The target is a HicB family antitoxin of a type II toxin-antitoxin system, from a Chloroflexota bacterium.

Target sequence: MSEQFDHYSVVIQWSVPDNVYIARVPELPGCETHGSTYEEAIQRIQEVIELWIDASKEWGKPIAAPRVLLAS

Starting nanobody, numbered sequentially along the chain: QVQLVESGGGLVQAGGSLRLSCGASGTGATELLTGWYRQASGKQRELVASINSEGGTNYADSVKGRFTISRDNAKNTVYLQMNSLKPEDTAVYYCKALYRERGFLFVYWGQGTQVTVSS

Modelled complex:
């Protein structure tokens, strides 16, 4: 796993119409998946982030940095 | 829903060649990226080669010039041609792919296929 592209934000929200938890990465528009549980959604989005980074490098697309909390 | 099945692994002497296949089945999904990964005993899994939906490829430095990844869209199959094999190429090889299904992304794995290169 690449340490340069680590610590991305994840937002998990219940989708009423889809009846699943949607996981999305705010820094990476379009990087979204879903799961039937919180645990499944978080596992899947982590796998998706990894391959999203691989694809972006291959396509030569810029990759937004993770939005991390800094010291106060 | 997509299922990936690897084949083509086996035992080969150093300097030999093998061709791995990753067959995909399923409907309603668009392939974005397929990669071959390998995991040697006691080591972490590493990316070996990848191919995107437009045919762009990427290779690990350790396999450049020896391995070639390719796709046959008619068969929904991604191949890894491995030439000039070395004992250090011994590992379980997995295909792993990123798919888009109805606006969402999913990762699928195969079960893995063993490649053993004897000296």
């Amino acid at each position: 796993m690449s340490e340069q592209f680590d610590h991305y934000s994840v937002v998990i929200q219940w989708s009423v119409p889809d009846n699943v938890y949607i996981a999305r990465v705010p820094e990476l528009p379009g990087c979204e998946t879903h799961g039937s549980t919180y645990e499944e959604a978080i596992q899947r989005i982590q796998e998706v982030i990894e391959l999203w980074i691989d694809a972006s490098k291959e396509w030569g697309k810029p990759i937004a940095a993770p939005r991390v909390l800094l010291a106060s | 829903q997509v299922q990936l099945v690897e084949s083509g692994g086996g035992l080969v002497q150093a300097g030999g060649s093998l061709r791995l296949s990753c067959g995909a089945s399923g409907t309603g999904a668009t392939e974005l990226l397929t990669g071959w990964y390998r995991q040697a005993s006691g080591k972490q899994r590493e990316l070996v080669a990848s191919i995107n939906s437009e045919g762009g490829t990427n290779y690990a430095d350790s396999v450049k010039g020896r391995f070639t990844i390719s796709r046959d869209n008619a068969k929904n199959t991604v191949y890894l041609q491995m030439n000039s094999l070395k004992p250090e190429d011994t590992a379980v090889y997995y295909c792993k792919a990123l798919y888009r299904e109805r606006g969402f992304l999913f990762v699928y794995w195969g079960q893995g296929t063993q490649v053993t290169v004897s000296s």

All structures and effects on binding described here are predicted by computation, and none has been measured.

Q: What happens when the binder's CDR3 takes two mutations, phenylalanine 104 to histidine and phenylalanine 106 to tyrosine?

A: The candidate ranks far lower than the starting design, which remains the current lead. Originally, Phe104 lies against the target's Ile22, Glu32, Thr33 and His34, all in strands, while Phe106 meets target His34 and Arg44. The mutant cannot be placed reliably, so its contacts are unknown. More polar rings may suit this surface poorly, but neither mutation can be blamed alone.

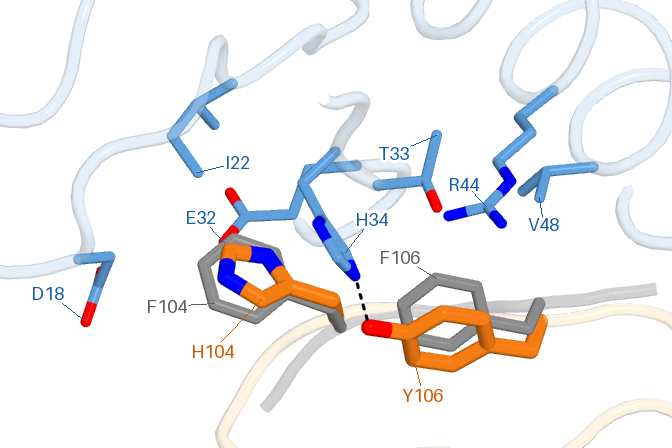
Phenylalanine 104 to histidine and phenylalanine 106 to tyrosine, with old side chains in gray, new ones in orange, and target residues including Ile22, His34 and Arg44 in blue. These views use one predicted model apiece and draw its polar contacts as dashes; some don't hold up in repeat predictions, and the text doesn't count them.

Q: How does glycine 56 to threonine, in the binder's CDR2, fare?

A: It is inferior by the score. Both residues only graze target Glu58, so the contacts do not explain the drop. A branched side chain may restrict a loop shape that glycine allows.

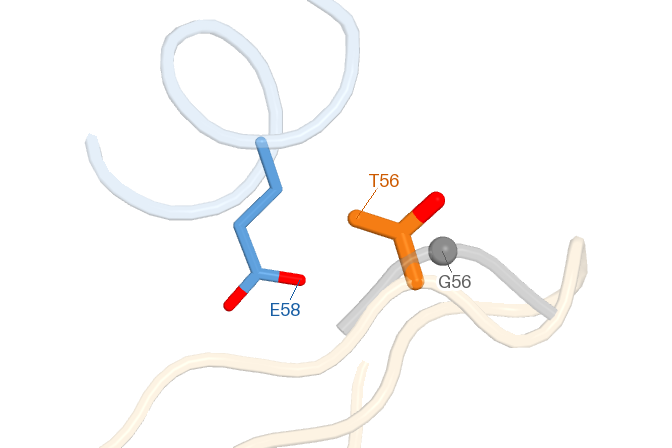
Glycine 56 to threonine, beside target Glu58.

Q: What does arginine 102 to serine do in CDR3?

A: It is predicted to be beneficial, and this candidate becomes the current lead. Neither residue keeps a stable contact with the target, so any benefit is probably indirect, perhaps through the loop that presents binder residues 104 to 107.

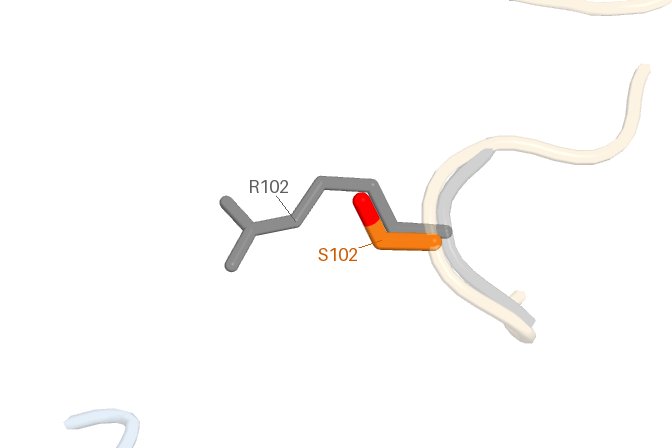
Arginine 102 to serine, with no target residue near enough to show.

Q: What comes of pairing glycine 56 to serine with asparagine 58 to isoleucine in CDR2?

A: The pair ranks lower than the current lead and is dropped. Binder Asn58 rests against target Glu58 and hydrogen bonds to it, including to its backbone. Ile58 keeps the packing, but its hydrocarbon side chain cannot form those bonds. Ser56 merely brushes the same glutamate, where glycine had no lasting contact. The lost hydrogen bonds are a plausible cost in this setting.

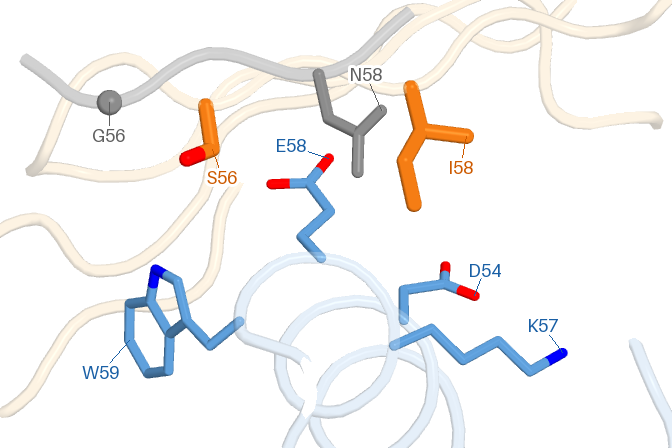
Asparagine 58 to isoleucine and glycine 56 to serine, with target Asp54, Lys57, Glu58 and Trp59.

Q: How does the binder respond to threonine 34 to serine in CDR1 with valine 107 to alanine in CDR3?

A: The combination is predicted to be deleterious. Binder position 34 makes no consistent contact either way. Val107, however, covers Glu47, Val48 and Leu51 on a target helix, and the shorter alanine reaches only Glu47. Uncovering two hydrophobic residues is the likelier cause, although the mutations are not tested separately.

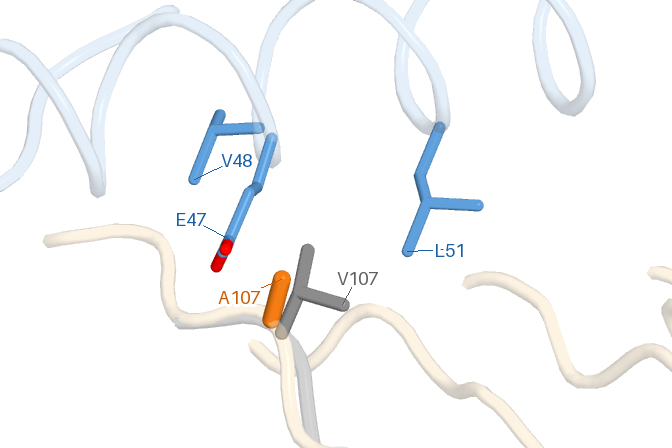
Valine 107 to alanine, with target Glu47, Val48 and Leu51.

Q: What if CDR2 receives asparagine 52 to aspartate and glutamate 54 to aspartate?

A: This candidate is far inferior by the score. In the current lead, Asn52 leans on target Trp59, while binder Glu54 has no regular partner. No dependable model of the mutant complex emerges. Asp52 adds a negative charge toward a helix that already carries the target's Asp54 and Glu58, so repulsion is one possible reason.

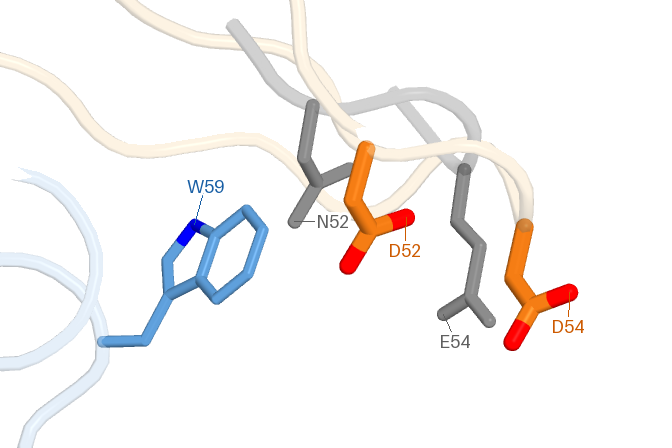
Asparagine 52 to aspartate and glutamate 54 to aspartate, with target Trp59.

Q: What is the effect of serine 50 to arginine together with glycine 56 to serine, both in CDR2?

A: The candidate ranks far higher, and both mutations join Ser102 in the current lead. Binder Ser50 hardly reaches target Glu58, whereas Arg50 forms a salt bridge with it and packs against both it and target Trp59. Ser56 also settles against that tryptophan, a contact glycine lacked. Elsewhere, binder Leu33 loses its contact with target Ala55, and binder Lys96 its salt bridge to target Glu50.

Arginine's long, positively charged side chain suits an acid next to an aromatic ring, which may explain why the gain outweighs these losses. The credit still belongs to the pair.

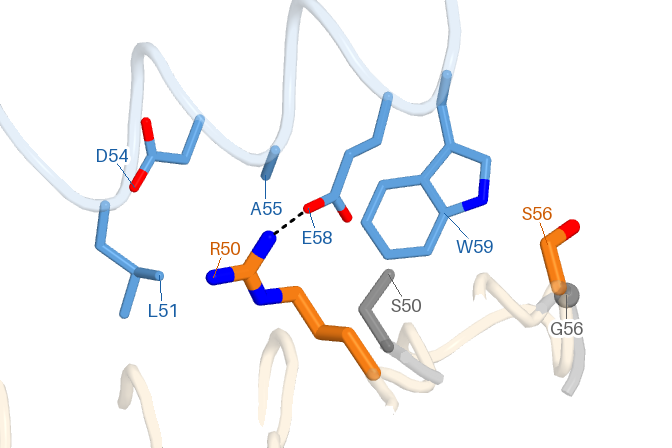
Serine 50 to arginine and glycine 56 to serine, with target residues including Asp54, Glu58 and Trp59.

Q: Where does a candidate stand with asparagine 58 to isoleucine in CDR2 and leucine 98 to methionine in CDR3?

A: It is superior by the score and takes over as the current lead. Binder Asn58 by now only packs against target Glu58, while Ile58 reaches Trp59 as well. Met98 just skims the target's Val48 and Leu51, on which Leu98 rested. Binder Leu33 gains contacts with target Ala55 and Trp59, and Arg50 keeps its salt bridge to Glu58 but loses its packing there.

Isoleucine 58 appeared earlier in a candidate that ranked lower. Here the asparagine has no hydrogen bonds to the target to give up, which may make the exchange cheaper, though Met98 could also contribute.

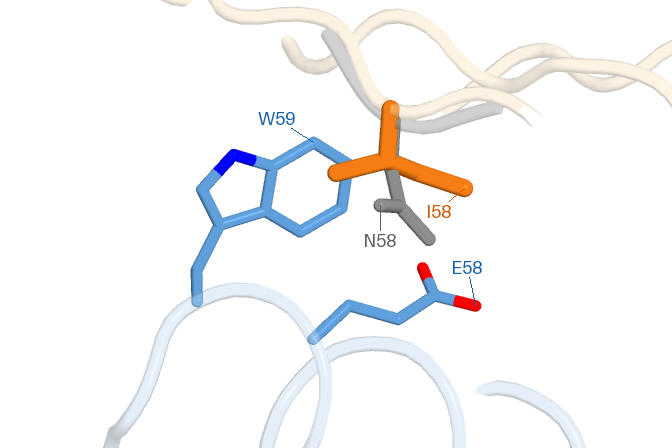
Asparagine 58 to isoleucine, with target Glu58 and Trp59.

Q: How does isoleucine 58 to valine in CDR2 compare?

A: It is predicted to be neutral, so the current lead keeps Ile58. Valine touches the same target residues, Glu58 and Trp59, and binder Arg50 picks up a contact with target Leu51. The smaller branched side chain appears sufficient.

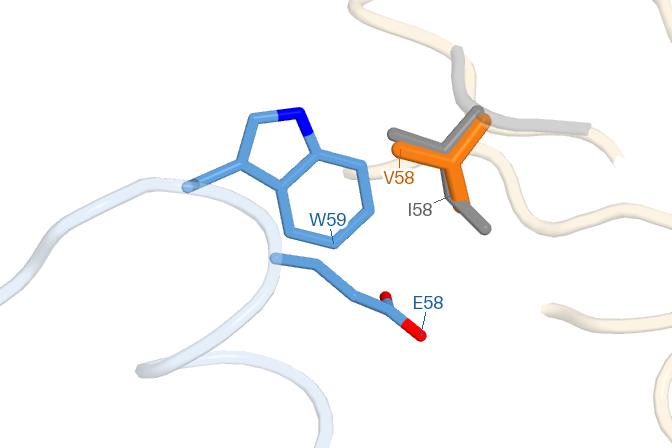
Isoleucine 58 to valine, with target Glu58 and Trp59.

Q: What follows from leucine 105 to isoleucine and valine 107 to tyrosine in CDR3?

A: Together they are predicted to be strongly deleterious. The backbone of binder Leu105 hydrogen bonds to the backbone of target Glu32 and to Thr33, while the residue also nestles against target Val48 and Trp52. Binder Val107 sits nearby on Glu47, Val48 and Leu51. The mutant has no trustworthy placement. Branching near the backbone at 105 might disturb the hydrogen bonds, or tyrosine might be too bulky at 107.

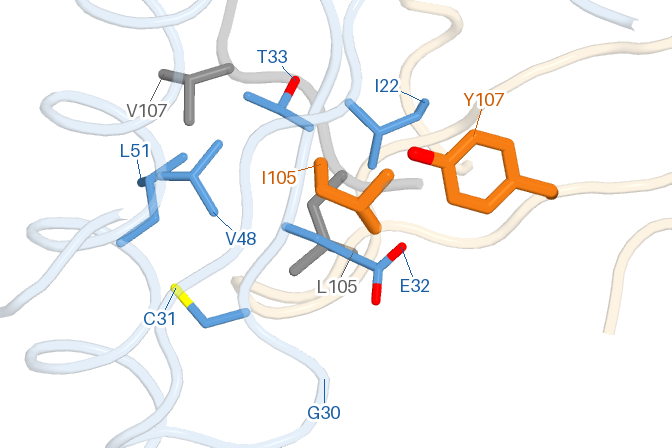
Leucine 105 to isoleucine and valine 107 to tyrosine, with target residues including Glu32, Thr33, Val48 and Leu51.

Q: What about threonine 57 to methionine in CDR2 with phenylalanine 104 to tyrosine in CDR3?

A: The candidate ranks about level with the current lead and is not adopted. Binder position 57 has only glancing contact with target Trp59 in either form. Tyr104 retains phenylalanine's contacts with target Ile22, Glu32, Thr33 and His34, suggesting room for the added hydroxyl.

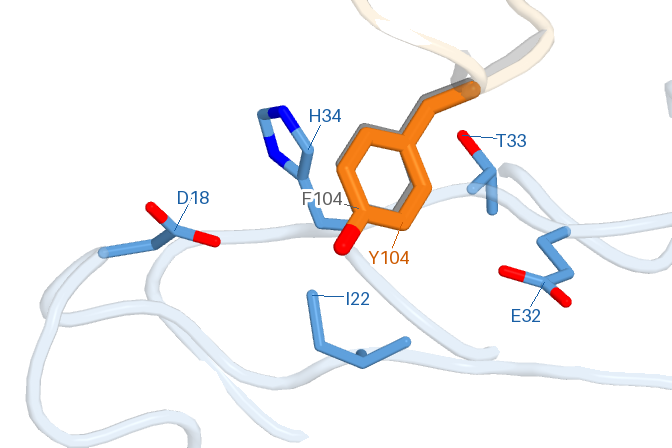
Phenylalanine 104 to tyrosine, with target Asp18, Ile22, Glu32, Thr33 and His34.

Q: How do arginine 50 to histidine in CDR2 and phenylalanine 104 to glutamine in CDR3 affect the design?

A: It ranks far lower, and the modelled complex is too uncertain to read. Histidine is shorter than arginine and mostly uncharged, so it is unlikely to keep the salt bridge to target Glu58. Glutamine lacks the ring that lies across the target's strands. Either loss, or both, could be responsible.

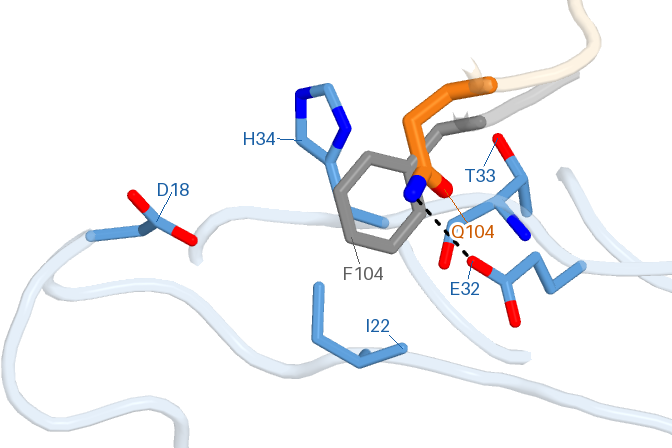
Phenylalanine 104 to glutamine, with target residues including Ile22, Glu32 and His34.

Q: What does threonine 57 to tryptophan do in CDR2?

A: By the score it makes little difference, and Thr57 stays. Like threonine, the large ring only grazes target Trp59, while binder Lys96 loses its contact with target Leu51. Extra bulk here seems to find no useful surface.

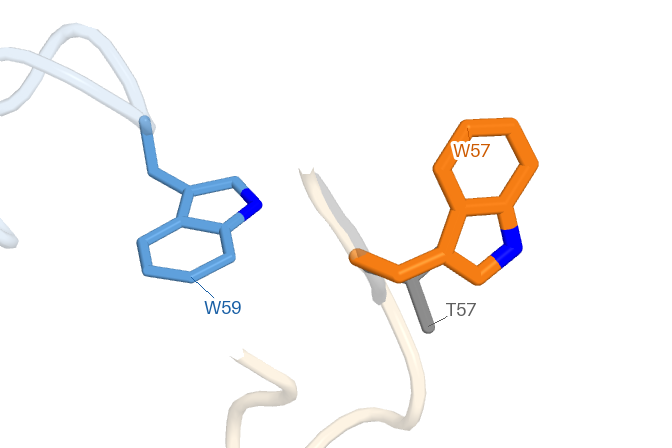
Threonine 57 to tryptophan, beside target Trp59.

Q: What results from arginine 50 to glutamine and isoleucine 58 to aspartate in CDR2?

A: The candidate is far inferior by the score. Gln50 offers target Glu58 a hydrogen bond in place of the salt bridge, and binder Asp58 puts a negative charge close to that same glutamate. Both positions stop packing against target Trp59. Binder Lys96 regains its salt bridge to target Glu50, but that apparently cannot offset the poorer charge match and lost packing.

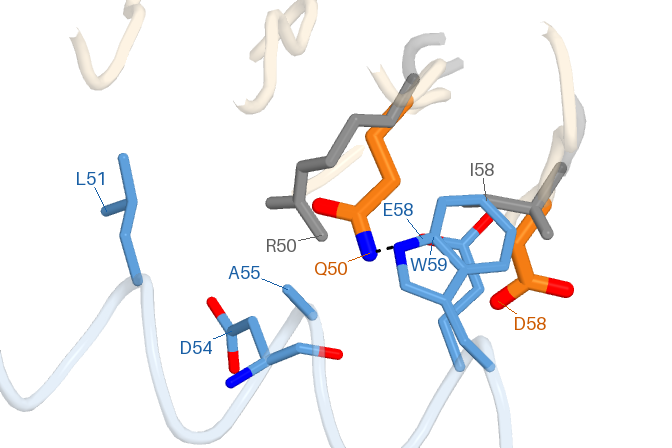
Arginine 50 to glutamine and isoleucine 58 to aspartate, with target residues including Asp54, Glu58 and Trp59.

Q: How does phenylalanine 104 to threonine in CDR3 fare?

A: It is predicted to be deleterious. Thr104 still touches target Glu32 and Thr33, but it trades packing against His34 for a hydrogen bond and no longer reaches Ile22. Binder Met98 gains a contact with target Val48. Because this mutation comes alone, it is the clearest sign that a broad ring serves better here than a small polar group.

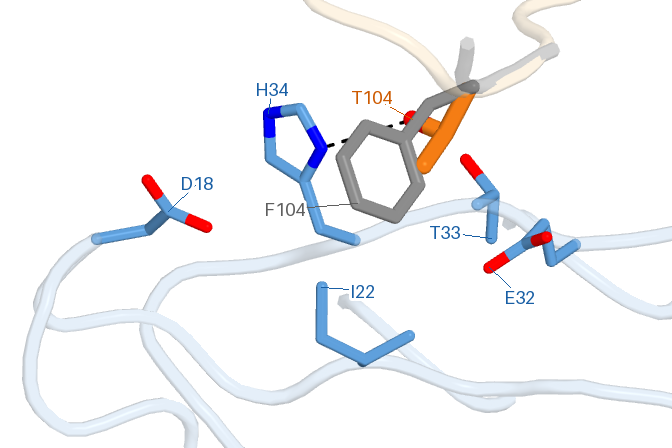
Phenylalanine 104 to threonine, with target residues including Ile22, Thr33 and His34.

Q: What if threonine 57 to lysine in CDR2 accompanies phenylalanine 104 to tryptophan in CDR3?

A: The pair is predicted to be neutral, leaving the current lead in place. Lys57, like threonine, scarcely meets target Trp59. Trp104 preserves the contacts with the target's strands and extends to its Asp18, so a larger ring seems to fit without an evident advantage.

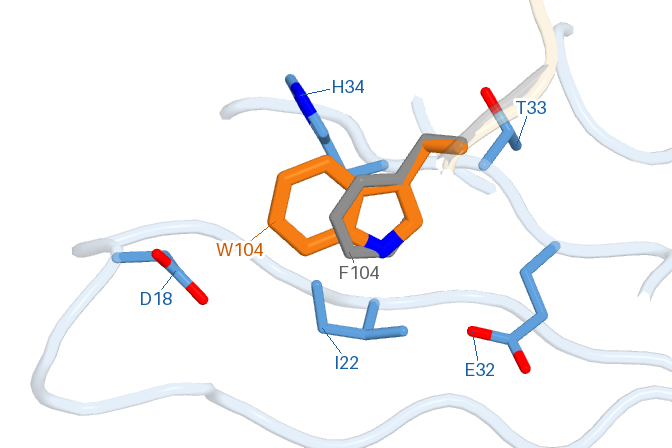
Phenylalanine 104 to tryptophan, with target Asp18, Ile22, Glu32, Thr33 and His34.

Q: Where do isoleucine 58 to tyrosine in CDR2 and phenylalanine 104 to tyrosine in CDR3 leave the design?

A: It ranks about the same, and neither mutation is kept. Tyr58 rests on target Glu58 and Trp59 as isoleucine does, and Tyr104 covers the same strand residues as phenylalanine. Binder Lys96 loses touch with target Leu51. The preserved packing at both mutated positions probably accounts for the similar result.

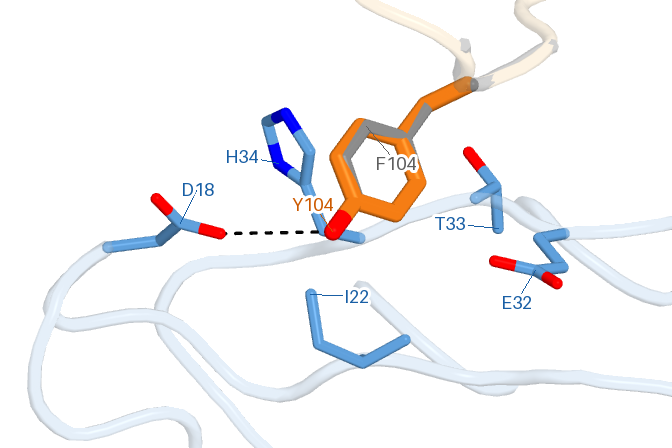
Phenylalanine 104 to tyrosine, near target residues including Ile22, Glu32 and His34.

The best design overall carries serine 50 to arginine, glycine 56 to serine, asparagine 58 to isoleucine, leucine 98 to methionine and arginine 102 to serine. It ranks far higher than the starting nanobody, and its interface is predicted with confidence.

Final sequence: QVQLVESGGGLVQAGGSLRLSCGASGTGATELLTGWYRQASGKQRELVARINSEGSTIYADSVKGRFTISRDNAKNTVYLQMNSLKPEDTAVYYCKAMYRESGFLFVYWGQGTQVTVSS

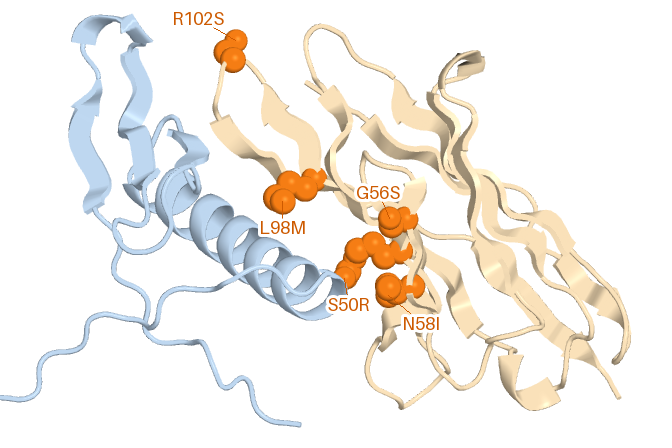
The whole final complex, with the target in pale blue, the binder in pale orange, and side chains that differ from the start as orange spheres.

The predictions favor a binder that covers two patches of this target. On the first, CDR3 lays hydrophobic side chains across the strands and the neighbouring helix. Binder position 104 does best with a large aromatic ring against target Ile22 and Glu32 to His34: phenylalanine serves, tyrosine and tryptophan appear tolerated, and threonine ranks lower. Binder Leu105 supplies backbone hydrogen bonds to target Glu32 and Thr33 and packs against Val48 and Trp52, while binder Phe106 meets His34 and Arg44. Valine suits position 107, over target Val48 and Leu51, as candidates carrying alanine or tyrosine there rank lower, though each has a second mutation.

On the second patch, around target Glu58 and Trp59, the predictions favor positive charge combined with close packing. Binder Arg50 provides the salt bridge, and Leu33, Asn52, Ser56 and Ile58 join it around the tryptophan, with valine or tyrosine also tolerated at 58. Binder position 57 accepts varied side chains with no apparent gain, and serine is preferred to arginine at 102 for reasons the contacts do not reveal. Judging mostly from paired mutations, the things to avoid are acidic residues at binder positions 52 and 58, loss of Arg50, and smaller, more polar or differently shaped side chains that give up the packing of residues 104 to 107.